A serine lies partway along a helix of the target, a muconolactone Delta-isomerase family protein from Actinomycetes, with leucine, glutamate and arginine side chains around it. The binder, a 112-residue nanobody, was modelled against this helical surface and the neighbouring strand and loop. All structures and binding effects described here were computed, and none should be taken as an experimental finding.

Target sequence: MEFLVRLETQLPATMSPAERNALLERESAQGRELRRDGVIKAIWRLPGRLANVGIWTVDGAEALHSALASLPAWPWMTVTVTTLAAHPLMSDETQQSSPGARPPAEVPQKSACRILPGQSACCDSR

Starting nanobody sequence: EVQLVESGGGLVQAGGSLRLSCVASGITISDHLLAWYRQPPGNERDWVATIFVDDTDYADSVKGRFTVSRDNAKNTLYLQMNSLEPEDTATYYCWDYDLGIWGQGTLVTVSS

Here is the predicted structure of the unmutated complex.
């Protein structure tokens, strides 16, 4: 199963710089292991923050929880998870012919995109 | 291949200065959380300094003597070490948090 995972780490202000860097070292090493094991399929930095968004591939919600909990910084993480399913456009191909598939809806569309045409809504056609 | 390569280590007398460089290849590190660590002979690796965006932090033992900086045009992390002491003798490593990788290290020896 694939999950869209957004996480942000907020370490306590009382953590010393030495403790923070020791924790971040362990966190980075575990992140590398999850990449190597194919658990983290893709990952993007959220600029200006100690945060990322990624595609995690595991065998269900319990496996996802265990993988997230294996991160040393887990007690200080804010995590958002969106379950993904295969989209029919991905199975209708000629994948070698490279059709222009839409990105997954990992970011919710604003509701204004469903309002009537001709209104000055957040659905900007330009 | 993505690599971090340290340079600038050597022999120096106490009170002297050195500037270490860590050049990244295969990736741009301008937005990365980067750090310097050091491993004294026969001891564990200790954190020295960290830089993230405009924030810098230092171990108490090096505050006021060492300065971490970054040159984005050269894709390079620096450590300026002033007022060196024999206790600063170590192999110095650069570390990239975002990639989870280390350089191979550069030896600094401070003679009394």
């Amino acid at each position: 199963m694939e999950f869209l995972v957004r996480l942000e780490t907020q370490l306590p202000a009382t953590m010393s710089p030495a403790e923070r860097n020791a924790l971040l070292e362990r966190e980075s090493a575990q992140g590398r292991e999850l990449r190597r094991d194919g658990v983290i399929k893709a990952i993007w930095r959220l600029p200006g923050r100690l945060a990322n968004v990624g595609i995690w591939t595991v065998d269900g919600a319990e496996a996802l929880h265990s993988a997230l909990a294996s991160l040393p910084a887990w007690p200080w993480m804010t995590v958002t998870v969106t379950t993904l399913a295969a989209h029919p456009l991905m199975s209708d191909e000629t994948q070698q012919s490279s059709p222009g598939a839409r990105p997954p809806a990992e970011v919710p569309q604003k509701s204004a995109c469903r309002i009537l045409p001709g209104q000055s809504a957040c659905c900007d056609s330009r | 291949e993505v690599q971090l390569v340290e340079s600038g280590g050597g022999l120096v007398q106490a009170g002297g200065s050195l500037r270490l460089s860590c050049v990244a290849s295969g990736i741009t590190i301008s937005d990365h959380l980067l750090a310097w660590y050091r491993q004294p002979p026969g001891n564990e690796r200790d954190w020295v300094a960290t830089i993230f965006v405009d924030d810098t932090d230092y171990a108490d033992s090096v505050k006021g003597r060492f300065t971490v900086s970054r040159d984005n045009a050269k894709n390079t992390l620096y450590l300026q070490m002033n007022s060196l002491e024999p206790e600063d003798t170590a192999t110095y490593y650069c570390w990239d948090y975002d990639l989870g990788i280390w350089g191979q290290g550069t030896l600094v020896t401070v003679s009394s």

Residues are numbered sequentially along each chain, without an antibody numbering scheme. At the start, the binder's CDR3 residues W95 and Y97 lay against the target's L24 and that serine, S28. Binder D57 and D98 formed salt bridges with target R20 and R45, respectively, while binder Y37, W47 and T50 gathered around target N21. Each round altered the template, meaning the best design so far, and every changed position belongs to the binder.

## Round 1: positions 52 and 97

F to H at position 52, with Y to F at position 97, was predicted to underperform the template. No reliable pose emerged. In the template, F52 in CDR2 only grazed target R45 and R49, whereas Y97 packed against target L24, E27, S28 and L50 and made a backbone hydrogen bond to S28. Phenylalanine keeps the ring but lacks the hydroxyl, which may have mattered, although this pair did not separate the two changes.

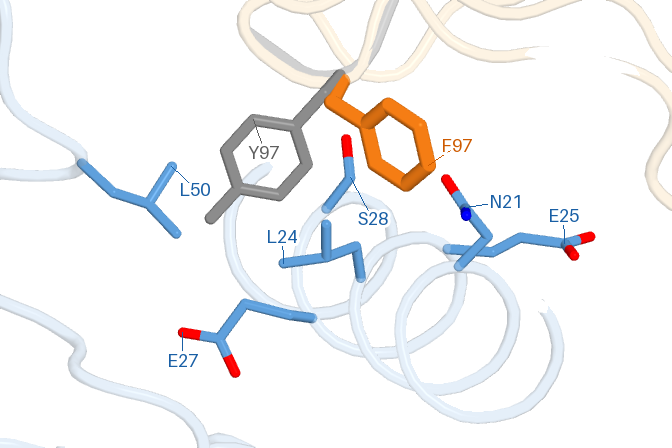
Y to F at position 97, overlaid on the earlier pose near target L24, E27, S28 and L50, with the old side chain gray, the new one orange and target residues blue. Here and below, any dashes link polar atoms that lie close in one sampled model; the text goes by what most predictions agree on, which may be fewer bonds.

## Round 2: positions 54 and 100

With D to G at position 54 and G to H at position 100, the binder was predicted to bind far more tightly. Position 54 in CDR2 had no steady contact in either form. G100 had offered only a backbone hydrogen bond to target S28, but H100 packed against S28, A29 and R32, hydrogen-bonded to S28 and made a backbone bond to R32. A ring able to both pack and hydrogen-bond plausibly suited this polar helix face, though it was not tested alone. This variant became the template.

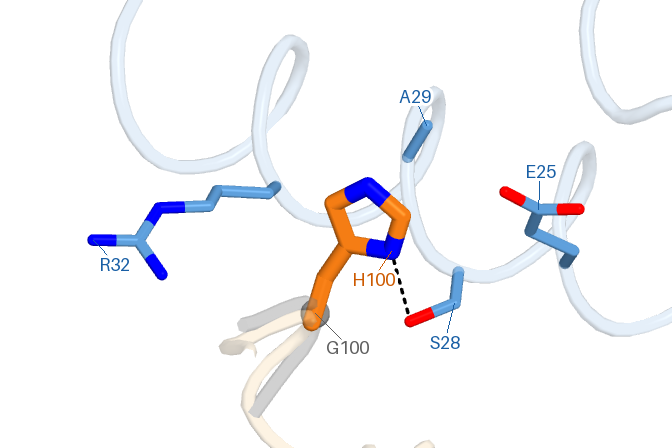
G to H at position 100, beside target E25, S28, A29 and R32.

## Round 3: position 57

D to Y at position 57 left predicted binding about as tight as before. D57 in CDR2 had packed on target P17 and formed a salt bridge with R20, while the tyrosine merely brushed P17. The bridge therefore seemed dispensable, perhaps because water competes well for such charges. The template was retained.

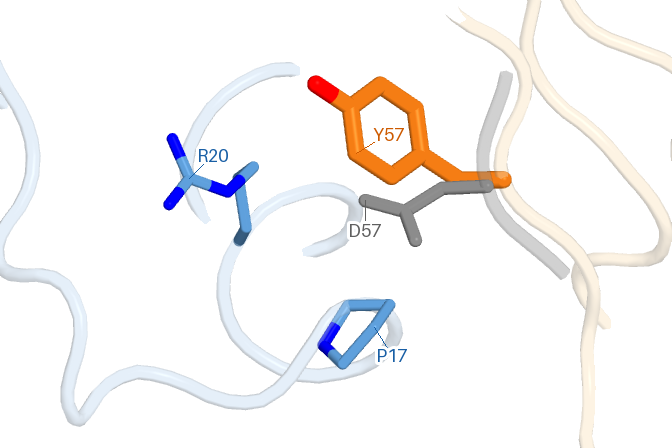
D to Y at position 57, near target P17 and R20.

## Round 4: positions 31 and 50

Under D to S at position 31 and T to V at position 50, computed affinity went down. D31 in CDR1 had packed against target R45 and formed a salt bridge with it, but the neutral serine hardly reached it. Valine in CDR2 matched threonine's shape without the hydroxyl that had bonded to target N21. Binder W47 also lost its hydrogen bond to N21 and its packing on A18. Either polar loss could explain the decline, and neither change was kept.

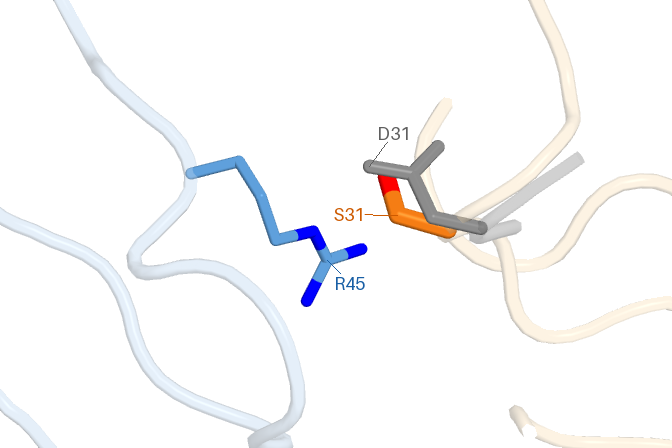
D to S at position 31, near target R45.

## Round 5: position 53

Once V to A at position 53 was introduced, the binder was expected to bind much as before. V53 in CDR2 had rested on G48 in the target's loop, which the shorter alanine scarcely touched. That packing apparently contributed little, and the template stood.

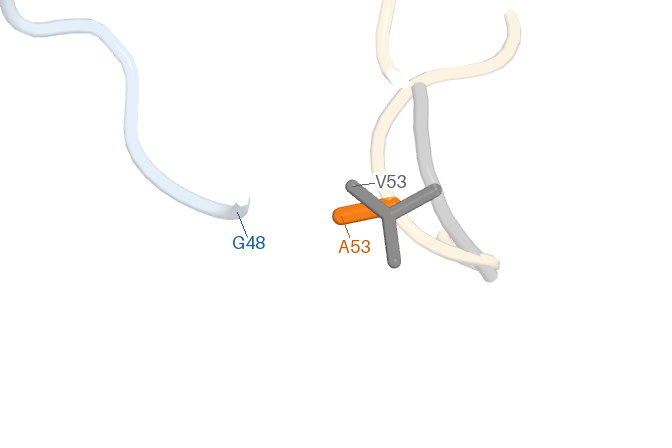
V to A at position 53, beside target G48.

## Round 6: positions 95 and 98

W to R at position 95, with D to L at position 98, fell far short of the template in the prediction. The variant could not be placed with confidence. W95 had covered target L24, E25 and S28, and D98 had paired with target R45. A flexible cation is a poor substitute for a broad aromatic surface, and leucine cannot balance an arginine's charge, so either change may have been responsible.

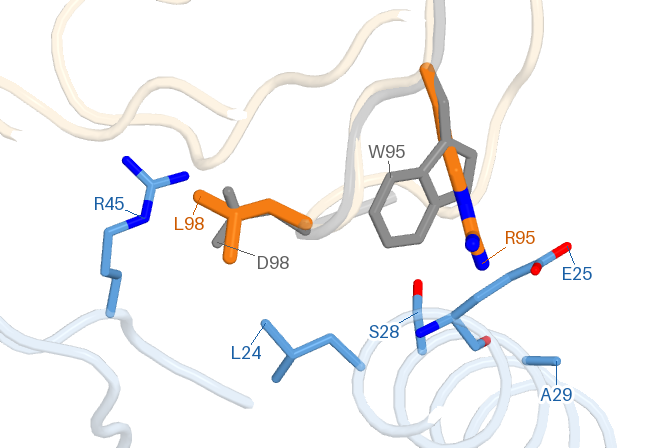
W to R at position 95 and D to L at position 98, overlaid on the earlier pose near target L24, E25, S28, A29 and R45.

## Round 7: positions 98 and 99

With D to E at position 98 and L to G at position 99, the modelled binder bound more tightly. The longer E98 packed on target R45 in place of the aspartate's salt bridge. G99 lost the leucine's backbone hydrogen bond to target R32 and only skimmed the helix. Elsewhere, binder F52 gained packing on target G48, D31 traded packing on target R45 for P47, and H100 added a backbone bond to target S28. The changed residues' own contacts did not explain the gain, though glycine may have let CDR3 settle differently. Both changes were carried forward.

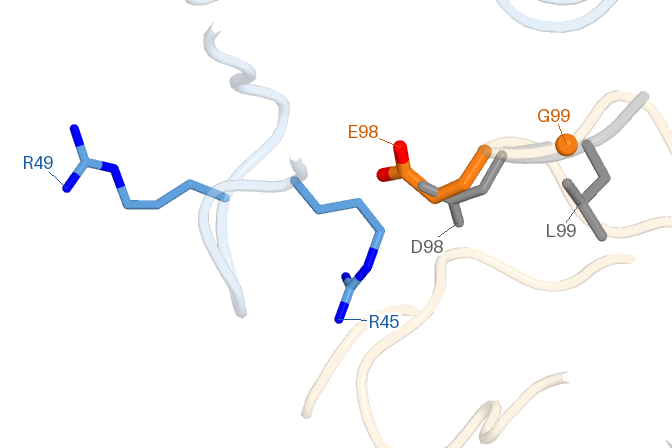
D to E at position 98 and L to G at position 99, with target R45 and R49.

## Round 8: positions 97 and 99

Y to K at position 97 and G to S at position 99 left predicted binding much weaker. No dependable pose was found. Lysine put a charged chain where the tyrosine ring had lain against target L24 and L50. G99 had made little contact, but serine could have restricted the loop, so the loss could not be assigned to lysine alone.

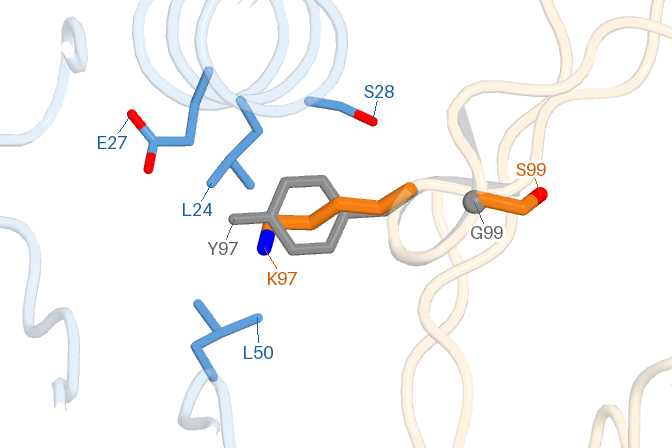
Y to K at position 97 and G to S at position 99, overlaid on the earlier pose near target L24, E27, S28 and L50.

## Round 9: position 96

Under D to E at position 96, predicted affinity went up. Both versions of this CDR3 residue only grazed target S28, but binder E98 now formed a salt bridge with target R45. The extra methylene seemed to act indirectly, perhaps by adjusting the loop. The variant became the template.

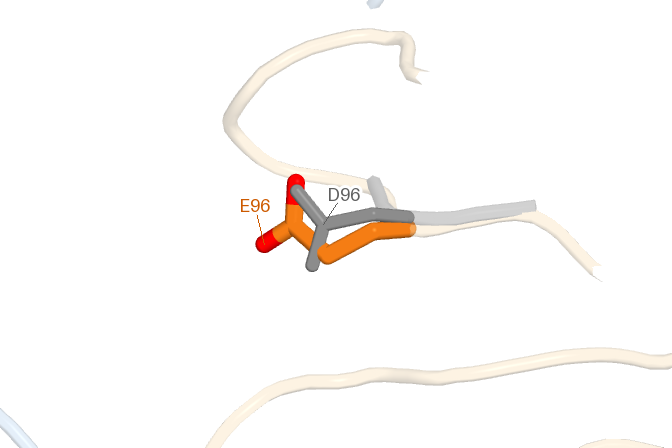
D to E at position 96, with no target residue close enough to be drawn.

## Round 10: positions 99 and 100

Once G to L at position 99 and H to P at position 100 were made, the binder was predicted to bind far more loosely. Its pose became uncertain. In the template, G99 made a backbone hydrogen bond to target R32, and H100 packed along target E25, S28, A29 and R32, bonding through both side chain and backbone. Proline lacks the polar ring and the backbone NH, and it constrains the chain. It was the likelier cause, since earlier templates had accommodated L99.

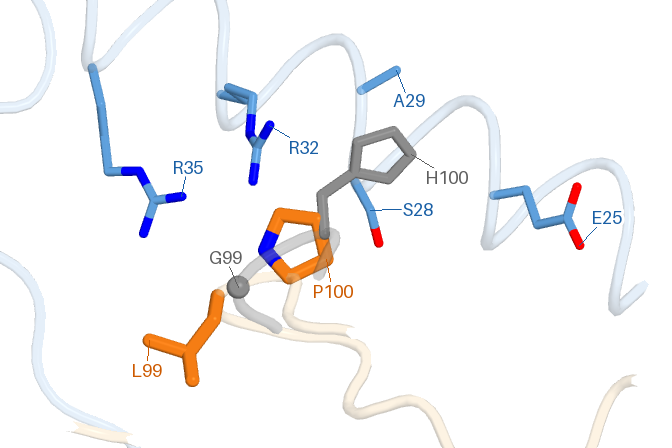
G to L at position 99 and H to P at position 100, with target E25, S28, A29, R32 and R35.

## Round 11: positions 97 and 100

Y to K at position 97, with H to M at position 100, was computed to perform far below the template. The model gave no trustworthy placement. Both rings on the target helix around S28 had been replaced by flexible chains, and methionine could not readily reproduce histidine's side-chain hydrogen bonding. Their separate costs remained unknown.

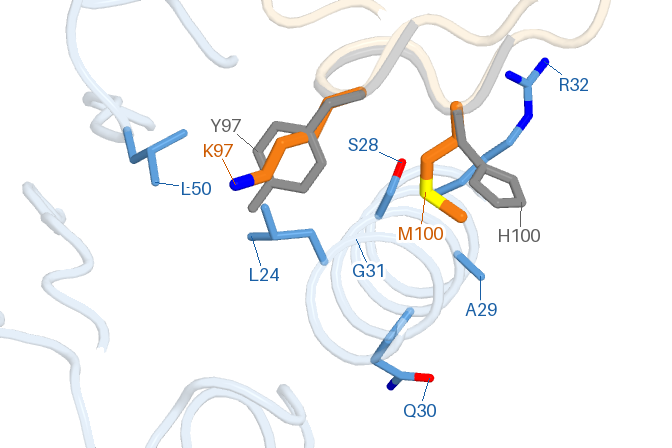
Y to K at position 97 and H to M at position 100, overlaid on the earlier pose near target L24, S28, A29, R32 and L50.

## Round 12: position 52

With F to H at position 52, predicted binding was about level with the template, which was kept. F52 had packed on target G48, R49 and L50, and the smaller, more polar ring retained the contacts with R49 and L50. This tolerance suggested that the loss in round 1 came from position 97, although the template had changed since then.

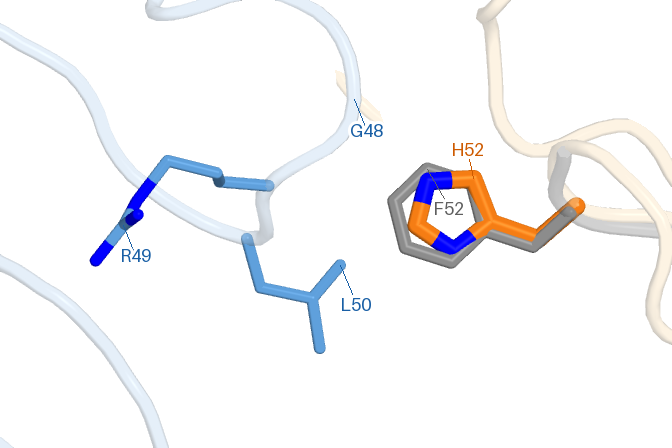
F to H at position 52, against target G48, R49 and L50.

## Round 13: positions 97 and 98

Y to K at position 97 and E to F at position 98 left the binder with much weaker expected binding. No convincing pose resulted. The changes removed the tyrosine's packing on the target's leucines and the glutamate's salt bridge to target R45. Lysine at 97 had now fared badly with three different partners, making it the common suspect.

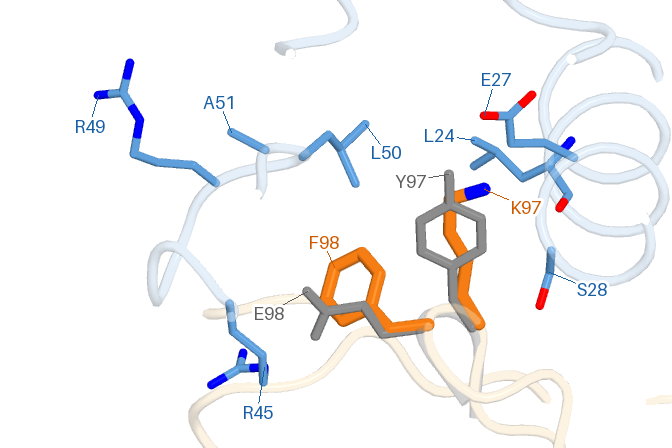
Y to K at position 97 and E to F at position 98, overlaid on the earlier pose near target L24, E27, S28, R45 and L50.

## Round 14: positions 96 and 100

Under E to D at position 96 and H to G at position 100, modelled affinity dropped sharply. Both changes restored starting residues. D96 had no steady contact, and G100 kept only a backbone bond to target S28, giving up the histidine's packing along the helix. Binder Y37 also lost its bond to the backbone of target N21, and new contacts from binder D31 and L33 did not compensate. The result agreed with rounds 2 and 9 without isolating the histidine.

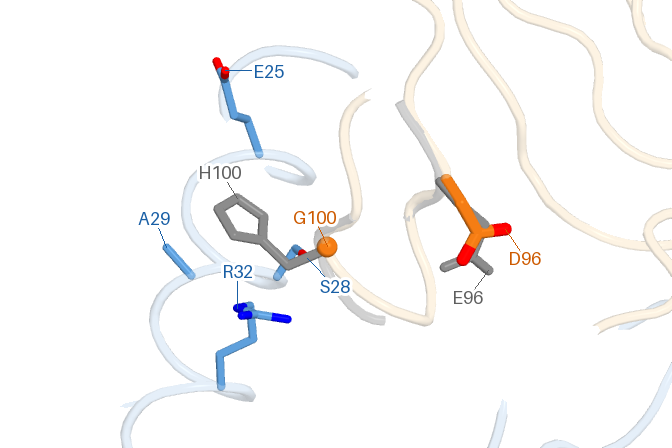
E to D at position 96 and H to G at position 100, with target E25, S28, A29 and R32.

## Round 15: positions 52 and 97

Once F to W at position 52 and Y to T at position 97 were introduced, predicted binding became far looser. The variant had no well-defined pose. Threonine retains a hydroxyl but is probably too short to span target L24, E27, S28 and L50 as tyrosine did. The bulkier tryptophan may also have crowded the target loop at G48 to L50.

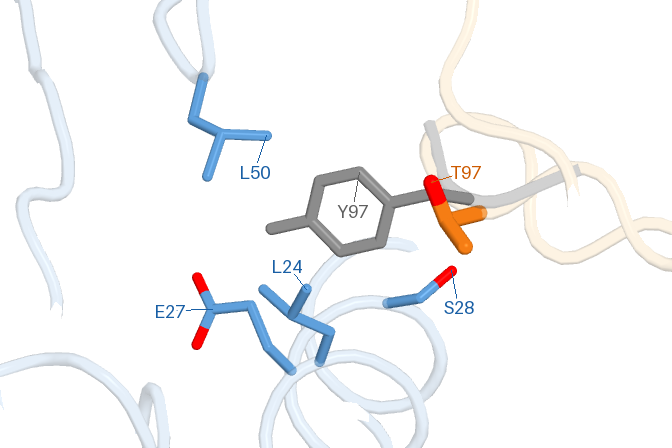
Y to T at position 97, overlaid on the earlier pose near target L24, E27, S28 and L50.

## Round 16: positions 98 and 100

E to W at position 98, with H to D at position 100, was predicted to underperform the template. W98 spread across target R45, L50, A51 and N52 but could not keep the salt bridge to R45. D100 gained a salt bridge to target R32 and kept its backbone bonds, yet lost the histidine's contacts with E25 and A29. Binder Y37 again lost its bond to target N21. The new contacts apparently did not make up for those surrendered, and the template stayed.

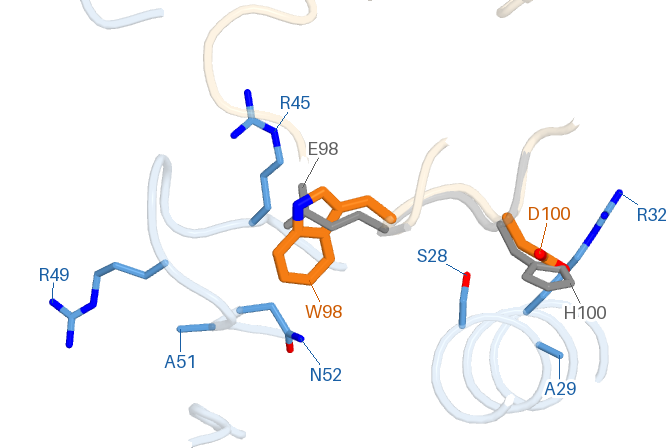
E to W at position 98 and H to D at position 100, with target S28, A29, R32, R45, A51 and N52.

## The resulting design

The best design overall came from round 9. It carried G54, E96, E98, G99 and H100, had a confidently modelled interface, and was predicted to bind far better than the starting nanobody.

Final nanobody sequence: EVQLVESGGGLVQAGGSLRLSCVASGITISDHLLAWYRQPPGNERDWVATIFVGDTDYADSVKGRFTVSRDNAKNTLYLQMNSLEPEDTATYYCWEYEGHIWGQGTLVTVSS

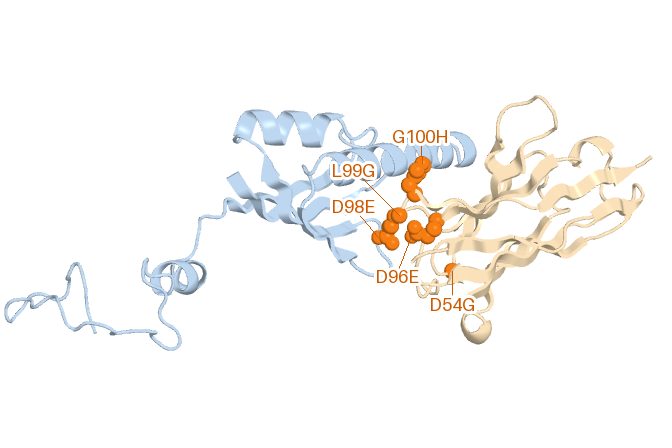
The whole final complex, with the target pale blue, the binder pale orange and side chains that differ from the start as orange spheres.

The predictions favored a CDR3 that laid rings along the target helix around S28: tryptophan at 95 and tyrosine at 97 against target L24, and histidine at 100 packing and hydrogen-bonding from target E25 to R32. They also favored acidic residues at binder positions 31 and 98 facing target R45, threonine at 50 bonding to target N21, and glycine at 99. Most of these preferences rested on paired changes, and only the benefit of glutamate at 96 was isolated. Binder positions 52, 53 and 57 each tolerated a substitution without gaining from it. The changes to avoid, on these predictions, were replacing Y97 even with phenylalanine, putting flexible, small or proline residues in place of the CDR3 rings, and removing the negative charges beside target R45.